User: What is the target, and where does the binder sit?

Advisor: It is a ginger (Zingiber officinale) protein with a bifunctional inhibitor/plant lipid transfer protein/seed storage helical domain. The site spans two helical stretches and neighboring loops. All structures and binding effects here are computed, and none is experimentally tested.

User: The binder is a nanobody, numbered sequentially along its chain.

Target: MTCADVRKIVGTSCVNYVTGKEAHASPTCCAAVHDLQARTPTTAMRRLVCNCLKTEATRIKNIQDQLLAALPGQCAVSLSFRLSVHIDCASIP

Starting binder: QVQLVESGGGLVQVGGSLRLSCVVSGSTFRYSRIGWYRQAPGKRREMVADIWAGGDTKYAGSVKGRFTISRDNAKKTSYLQMNNVKPEDTGVYYCRLEFRDVYWGQGTQVTVSS

Predicted structure:
Amino acid sequence: MTCADVRKIVGTSCVNYVTGKEAHASPTCCAAVHDLQARTPTTAMRRLVCNCLKTEATRIKNIQDQLLAALPGQCAVSLSFRLSVHIDCASIP
Amino acid sequence: QVQLVESGGGLVQVGGSLRLSCVVSGSTFRYSRIGWYRQAPGKRREMVADIWAGGDTKYAGSVKGRFTISRDNAKKTSYLQMNNVKPEDTGVYYCRLEFRDVYWGQGTQVTVSS
């Protein structure tokens, strides 16, 4: 799985939520979150996706860290770590 | 493949209560947005209530404070609790599921009698 694959899955579907332009994560955004979780069963895959998403995040202005941290809960997805724009991808389990 | 089956409709007296159920067969319930819509005779289908995957809700102004939408992910079921019903609540109630595609149930009739 490549960063191009990750970019295809997520697109811009979550941008309005994580920037505060929408009150709720859309079903399309939640589908992307679910697809990424399902495609990353290993620590190595999760770290790869984490690095891909950090690169994509540099292109998005005004991401609110609190909304990003809340995104898994908005989509009823459980993660063992907190999402953050400051995340160290090498440290995630 | 995805199927939605509404139940619990019927005749209810003004001021009474009724609980509708929508059972979903398929694999996407947990992450989907669930809605209840209704259609009265001679009117367009209108939103009644929505519930997001994380549990946030939204209601039409005409039902706010009287109706409550909920979901039980373990049972793949959404409920619409209808309290203090009015004649204007009469109609066919449809369950709507959205994840990647939109799916509708066949509807359940609610008739409010005086």

If the binder carries arginine in place of Tyr31, in CDR1, does binding get stronger?

Advisor: No, it is predicted to weaken. Tyr31 hydrogen-bonds to target His34 and rests against His34, Ala76 and Val77. With arginine the complex cannot be modeled reliably; a flexible, charged chain probably suits this partly hydrophobic patch poorly. The starting design remains the incumbent, the best so far.

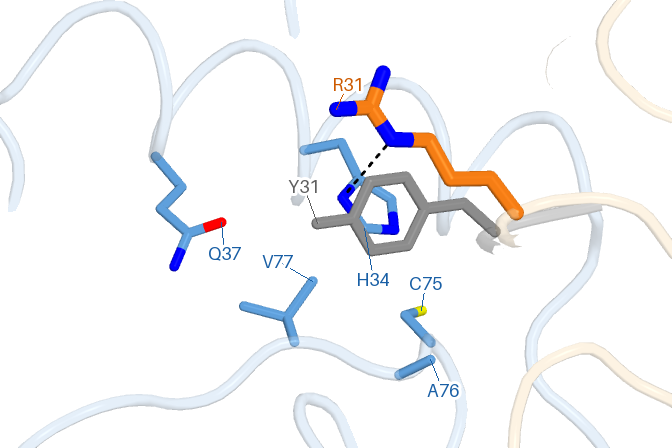
Arginine (orange) in place of Tyr31 (gray), with target His34, Ala76 and Val77 (blue). The close-ups each come from a single predicted structure, whose polar contacts are dashed; some don't hold up in repeat predictions, and the text doesn't count them.

User: Rate lysine in place of Tyr31.

Advisor: Very harmful, most likely. No dependable binding arrangement emerges, perhaps because lysine also lacks the ring's broad contact surface.

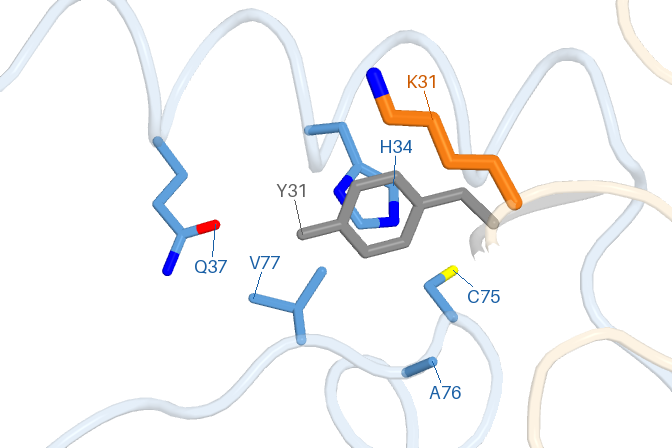
Lysine in place of Tyr31, with target His34, Ala76 and Val77.

User: How does leucine in place of Ala53, in CDR2, change binding?

Advisor: It leaves predicted binding about as is. Leucine keeps alanine's contact with target Cys75 and adds Cys30, while binder Tyr31 reaches target Ala31 and binder Phe99 reaches target Pro27. The extra contacts bring no evident benefit, so the incumbent stays.

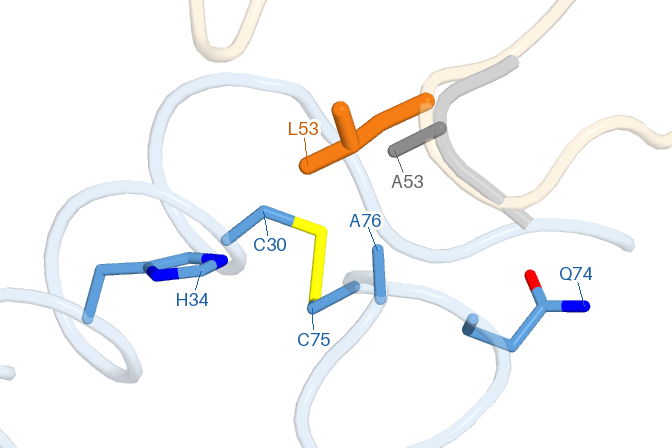
Leucine in place of Ala53, with target Cys30 and Cys75.

User: With arginine in place of Gly54 and leucine in place of Arg100, should the binder keep, gain or lose binding?

Advisor: It is likely to lose a great deal. Gly54 in CDR2 makes a backbone-to-backbone hydrogen bond with target Gln74, and Arg100 in CDR3 forms a salt bridge with target Asp35. The variant's placement is uncertain. Crowding or lost charge pairing could be responsible.

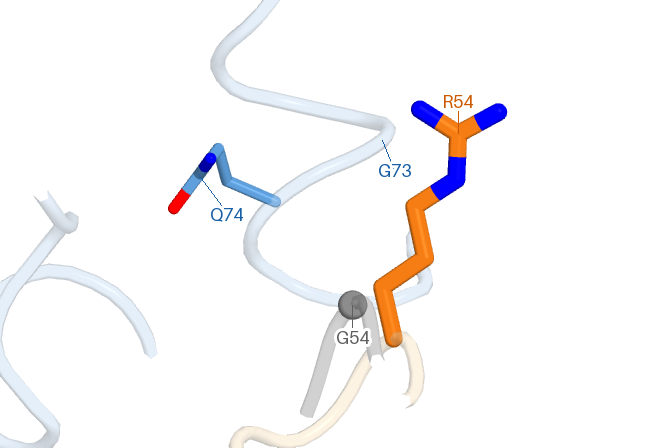
Arginine in place of Gly54, with target Gly73 and Gln74.

User: Would glutamine in place of Arg33, in CDR1, strengthen binding?

Advisor: No, predicted binding stays about the same. Arginine leans on target Pro27, whereas glutamine only grazes it, suggesting that the positive charge is dispensable. The incumbent is unchanged.

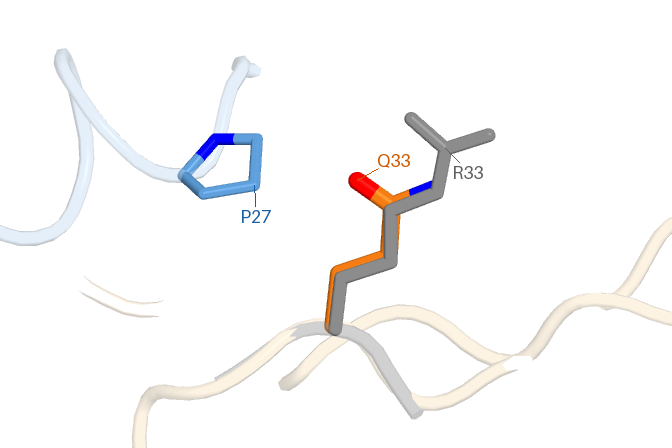
Glutamine in place of Arg33, with target Pro27.

User: How do you rate histidine in place of Phe99, in CDR3?

Advisor: Neutral, most likely. Phenylalanine lies against target Ala31 and His34; histidine just brushes target Pro27, Thr28 and Ala31. Binder Tyr31 picks up target Cys30, possibly compensating. The mutation is not kept.

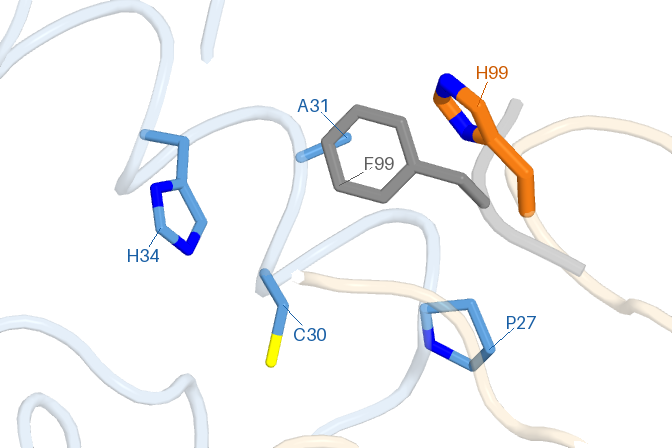
Histidine in place of Phe99, with target Pro27, Ala31 and His34.

User: What does aspartate in place of Gly54 do?

Advisor: It erodes predicted binding, and the model gives no trustworthy fit. Glycine's backbone bond to target Gln74 implies a close approach, where a charged side chain may be hard to accommodate.

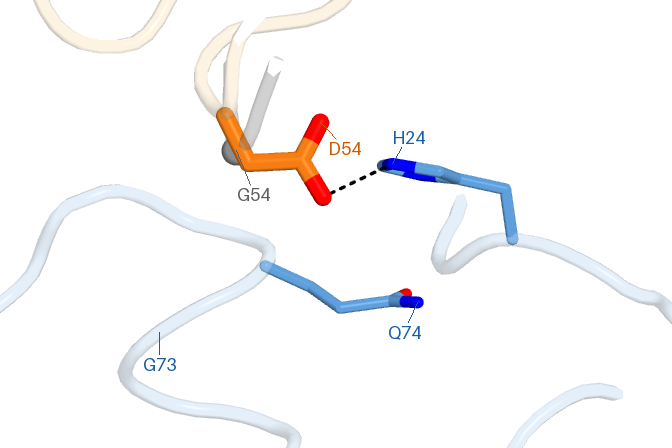
Aspartate in place of Gly54, with target His24, Gly73 and Gln74.

User: What is expected from threonine in place of Asp56 with isoleucine in place of Arg100?

Advisor: A large loss of predicted binding. Asp56 in CDR2 hydrogen-bonds to target His24 and Gln74, and isoleucine cannot replace Arg100's salt bridge. The complex is uncertain, and neither mutation can be blamed individually.

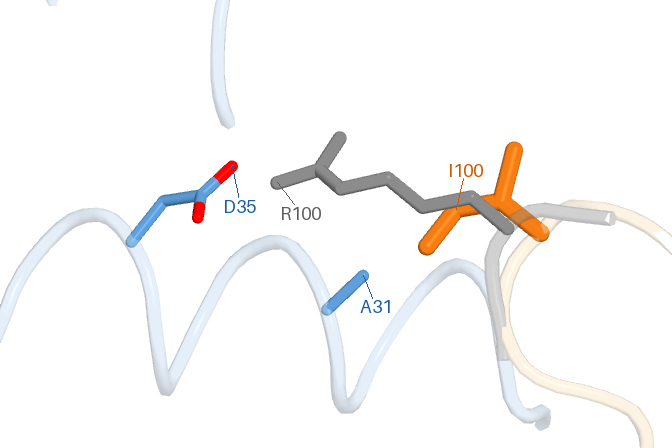
Isoleucine in place of Arg100, overlaid on the earlier design's pose, with target Ala31 and Asp35.

User: Does binding get stronger with tryptophan in place of Arg33?

Advisor: No, it is predicted to weaken sharply, leaving no reliable arrangement. The rigid double ring may be too bulky beside target Pro27, where arginine can bend.

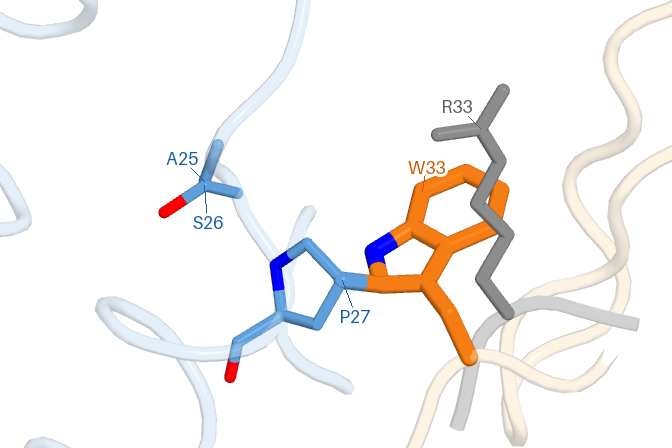
Tryptophan in place of Arg33, with target Ala25, Ser26 and Pro27.

User: Rate arginine in place of Tyr31 together with glutamate in place of Phe99.

Advisor: Harmful, most likely. Arginine still touches target His34 but loses tyrosine's hydrogen bond and contacts with target Ala76 and Val77. Glutamate leaves target Ala31 and His34, skimming Pro27 and Thr28 instead. Binder Asp56 also loses its bond to target Gln74. Trading both rings for charges appears to loosen the fit.

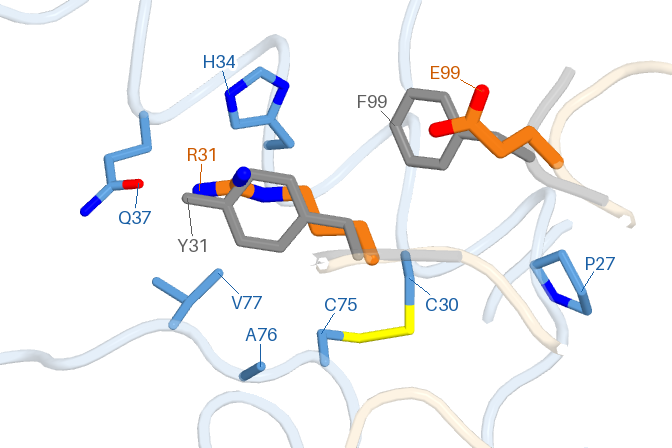
Arginine in place of Tyr31 and glutamate in place of Phe99, with target Pro27, His34, Ala76 and Val77.

User: How do leucine in place of Arg33 and proline in place of Ala53 change binding?

Advisor: They boost predicted binding, and this variant becomes the incumbent. The contacts persist, leucine with target Pro27 and proline with target Cys75, although binder Asp56 loses its hydrogen bond to target His24. Leucine may suit the nonpolar Pro27 ring, and proline may stiffen CDR2, but their contributions cannot be separated.

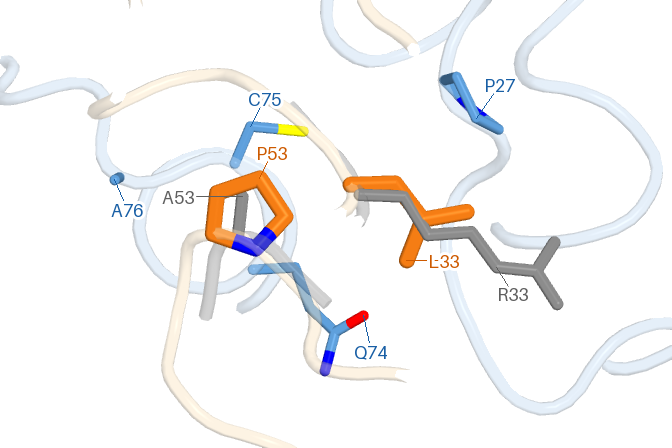
Leucine in place of Arg33 and proline in place of Ala53, with target Pro27 and Cys75.

User: Does glycine in place of Arg30, with alanine in place of Pro53, keep, gain or lose binding?

Advisor: It is likely to lose binding. In the incumbent, Arg30 in CDR1 hydrogen-bonds to the backbone of target Ala76; glycine merely brushes target Cys75 and Ala76. Alanine retains the Cys75 contact. Binder Asp56 regains its bond to target His24, but binder Tyr31 loses target Ala76 and the Arg100 salt bridge disappears. Either mutation could contribute, and neither is kept.

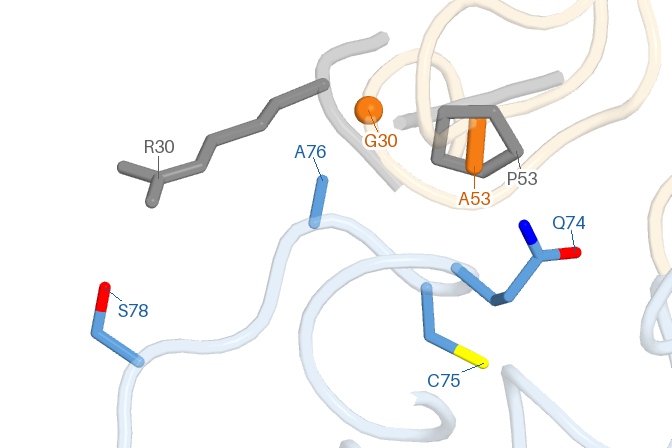
Glycine in place of Arg30 and alanine in place of Pro53, with target Cys75 and Ala76.

User: Would isoleucine in place of Thr28, in CDR1, strengthen binding?

Advisor: Yes, predicted binding gets much stronger, and this round supplies a new incumbent. Neither residue touches the target steadily, and binder Asp56 simply trades its hydrogen bond with target Gln74 for one with His24. The contacts do not explain the gain.

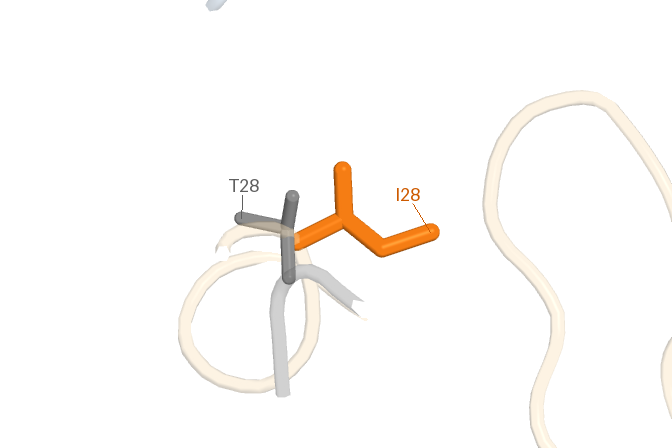
Isoleucine in place of Thr28, with no target residue close enough to draw.

User: Rate alanine in place of Gly54.

Advisor: Beneficial, most likely, so it joins the incumbent. Glycine's backbone hydrogen bond gives way to alanine nestling against target Gln74. A methyl group may fill the space without the charge or bulk of aspartate or arginine, though those appear on an earlier design.

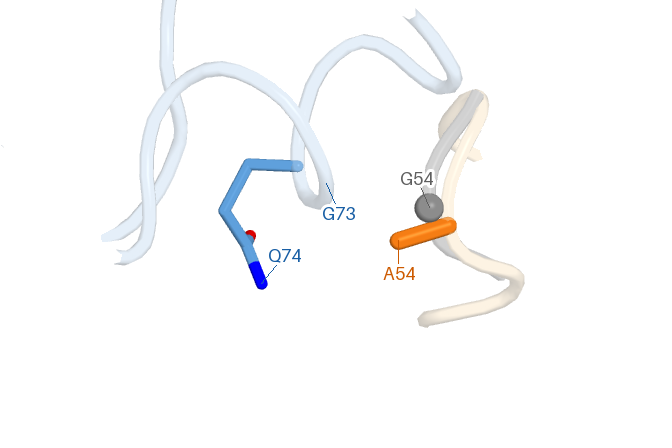
Alanine in place of Gly54, with target Gly73 and Gln74.

User: How does phenylalanine in place of Arg30 change binding?

Advisor: It erodes predicted binding severely, and the binder's position becomes uncertain. Like glycine, phenylalanine has no side-chain donor for the backbone of target Ala76, which may explain the loss.

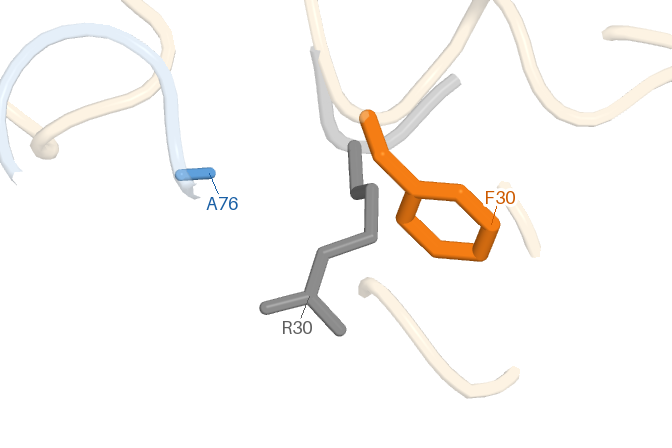
Phenylalanine in place of Arg30, with target Ala76.

User: What should I expect from phenylalanine in place of Tyr31 and lysine in place of Pro53?

Advisor: A steep loss of predicted binding, with no convincing modeled complex. Phenylalanine removes the hydroxyl from the ring lying against target His34, Ala76 and Val77, while lysine puts a charge by the nonpolar target Cys75. This round cannot tell those effects apart.

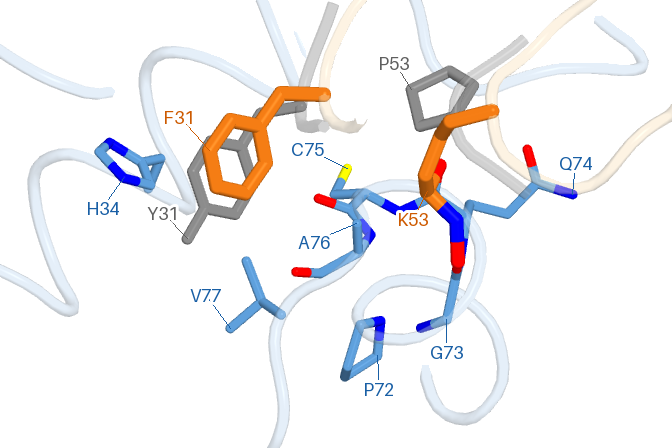
Phenylalanine in place of Tyr31 and lysine in place of Pro53, with target His34, Cys75, Ala76 and Val77.

User: If the binder carries leucine in place of Tyr31, does binding get stronger?

Advisor: No, it is predicted to weaken greatly. Leucine keeps target His34 and Ala76 but misses Val77, and binder Pro53 loses target Cys75. Hydrophobicity alone seems insufficient without tyrosine's shape and reach.

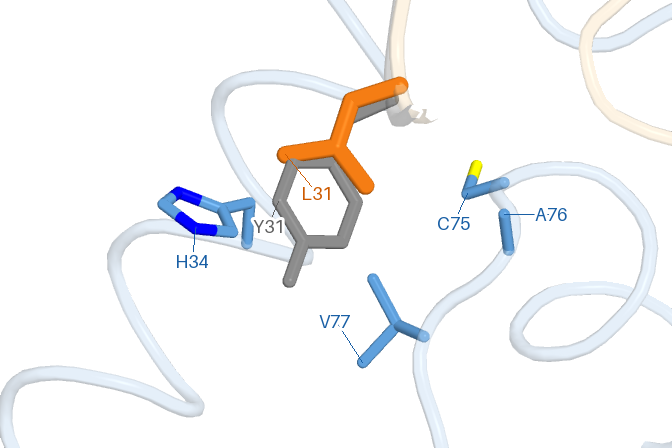
Leucine in place of Tyr31, with target His34, Cys75, Ala76 and Val77.

User: Which design is best overall?

Advisor: The incumbent carrying Ile28, Leu33, Pro53 and Ala54. Its predicted binding is far better than the starting design's, and its interface is modeled with confidence.

Final binder: QVQLVESGGGLVQVGGSLRLSCVVSGSIFRYSLIGWYRQAPGKRREMVADIWPAGDTKYAGSVKGRFTISRDNAKKTSYLQMNNVKPEDTGVYYCRLEFRDVYWGQGTQVTVSS

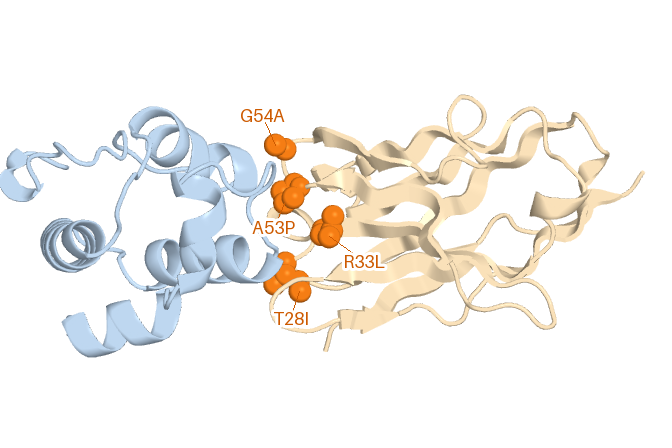
The final complex, with the target pale blue, the binder pale orange and the changed side chains as orange spheres.

User: What does this target want from a binder?

Advisor: In CDR1, the predictions favor Tyr31 across target His34, Ala76 and Val77, Arg30 bonding to the target's Ala76 backbone, and the moderately sized, nonpolar Leu33 against target Pro27. They also favor Ile28, despite its lack of steady contact.

In CDR2, they favor compact, uncharged Pro53 and Ala54 against target Cys75 and Gln74, with Trp52 and the hydrogen-bonding Asp56 meeting target His24. In CDR3, Glu98 touches target Pro27, Phe99 covers target Ala31 and His34, with histidine tolerated, and Arg100 pairs with target Asp35. Trp52 and Glu98 are never varied, and Asp56 and Arg100 only alongside another mutation, so their individual importance is less certain.

The predictions argue against replacing binder Tyr31 or Arg30, putting tryptophan at position 33, or placing a charge at position 54.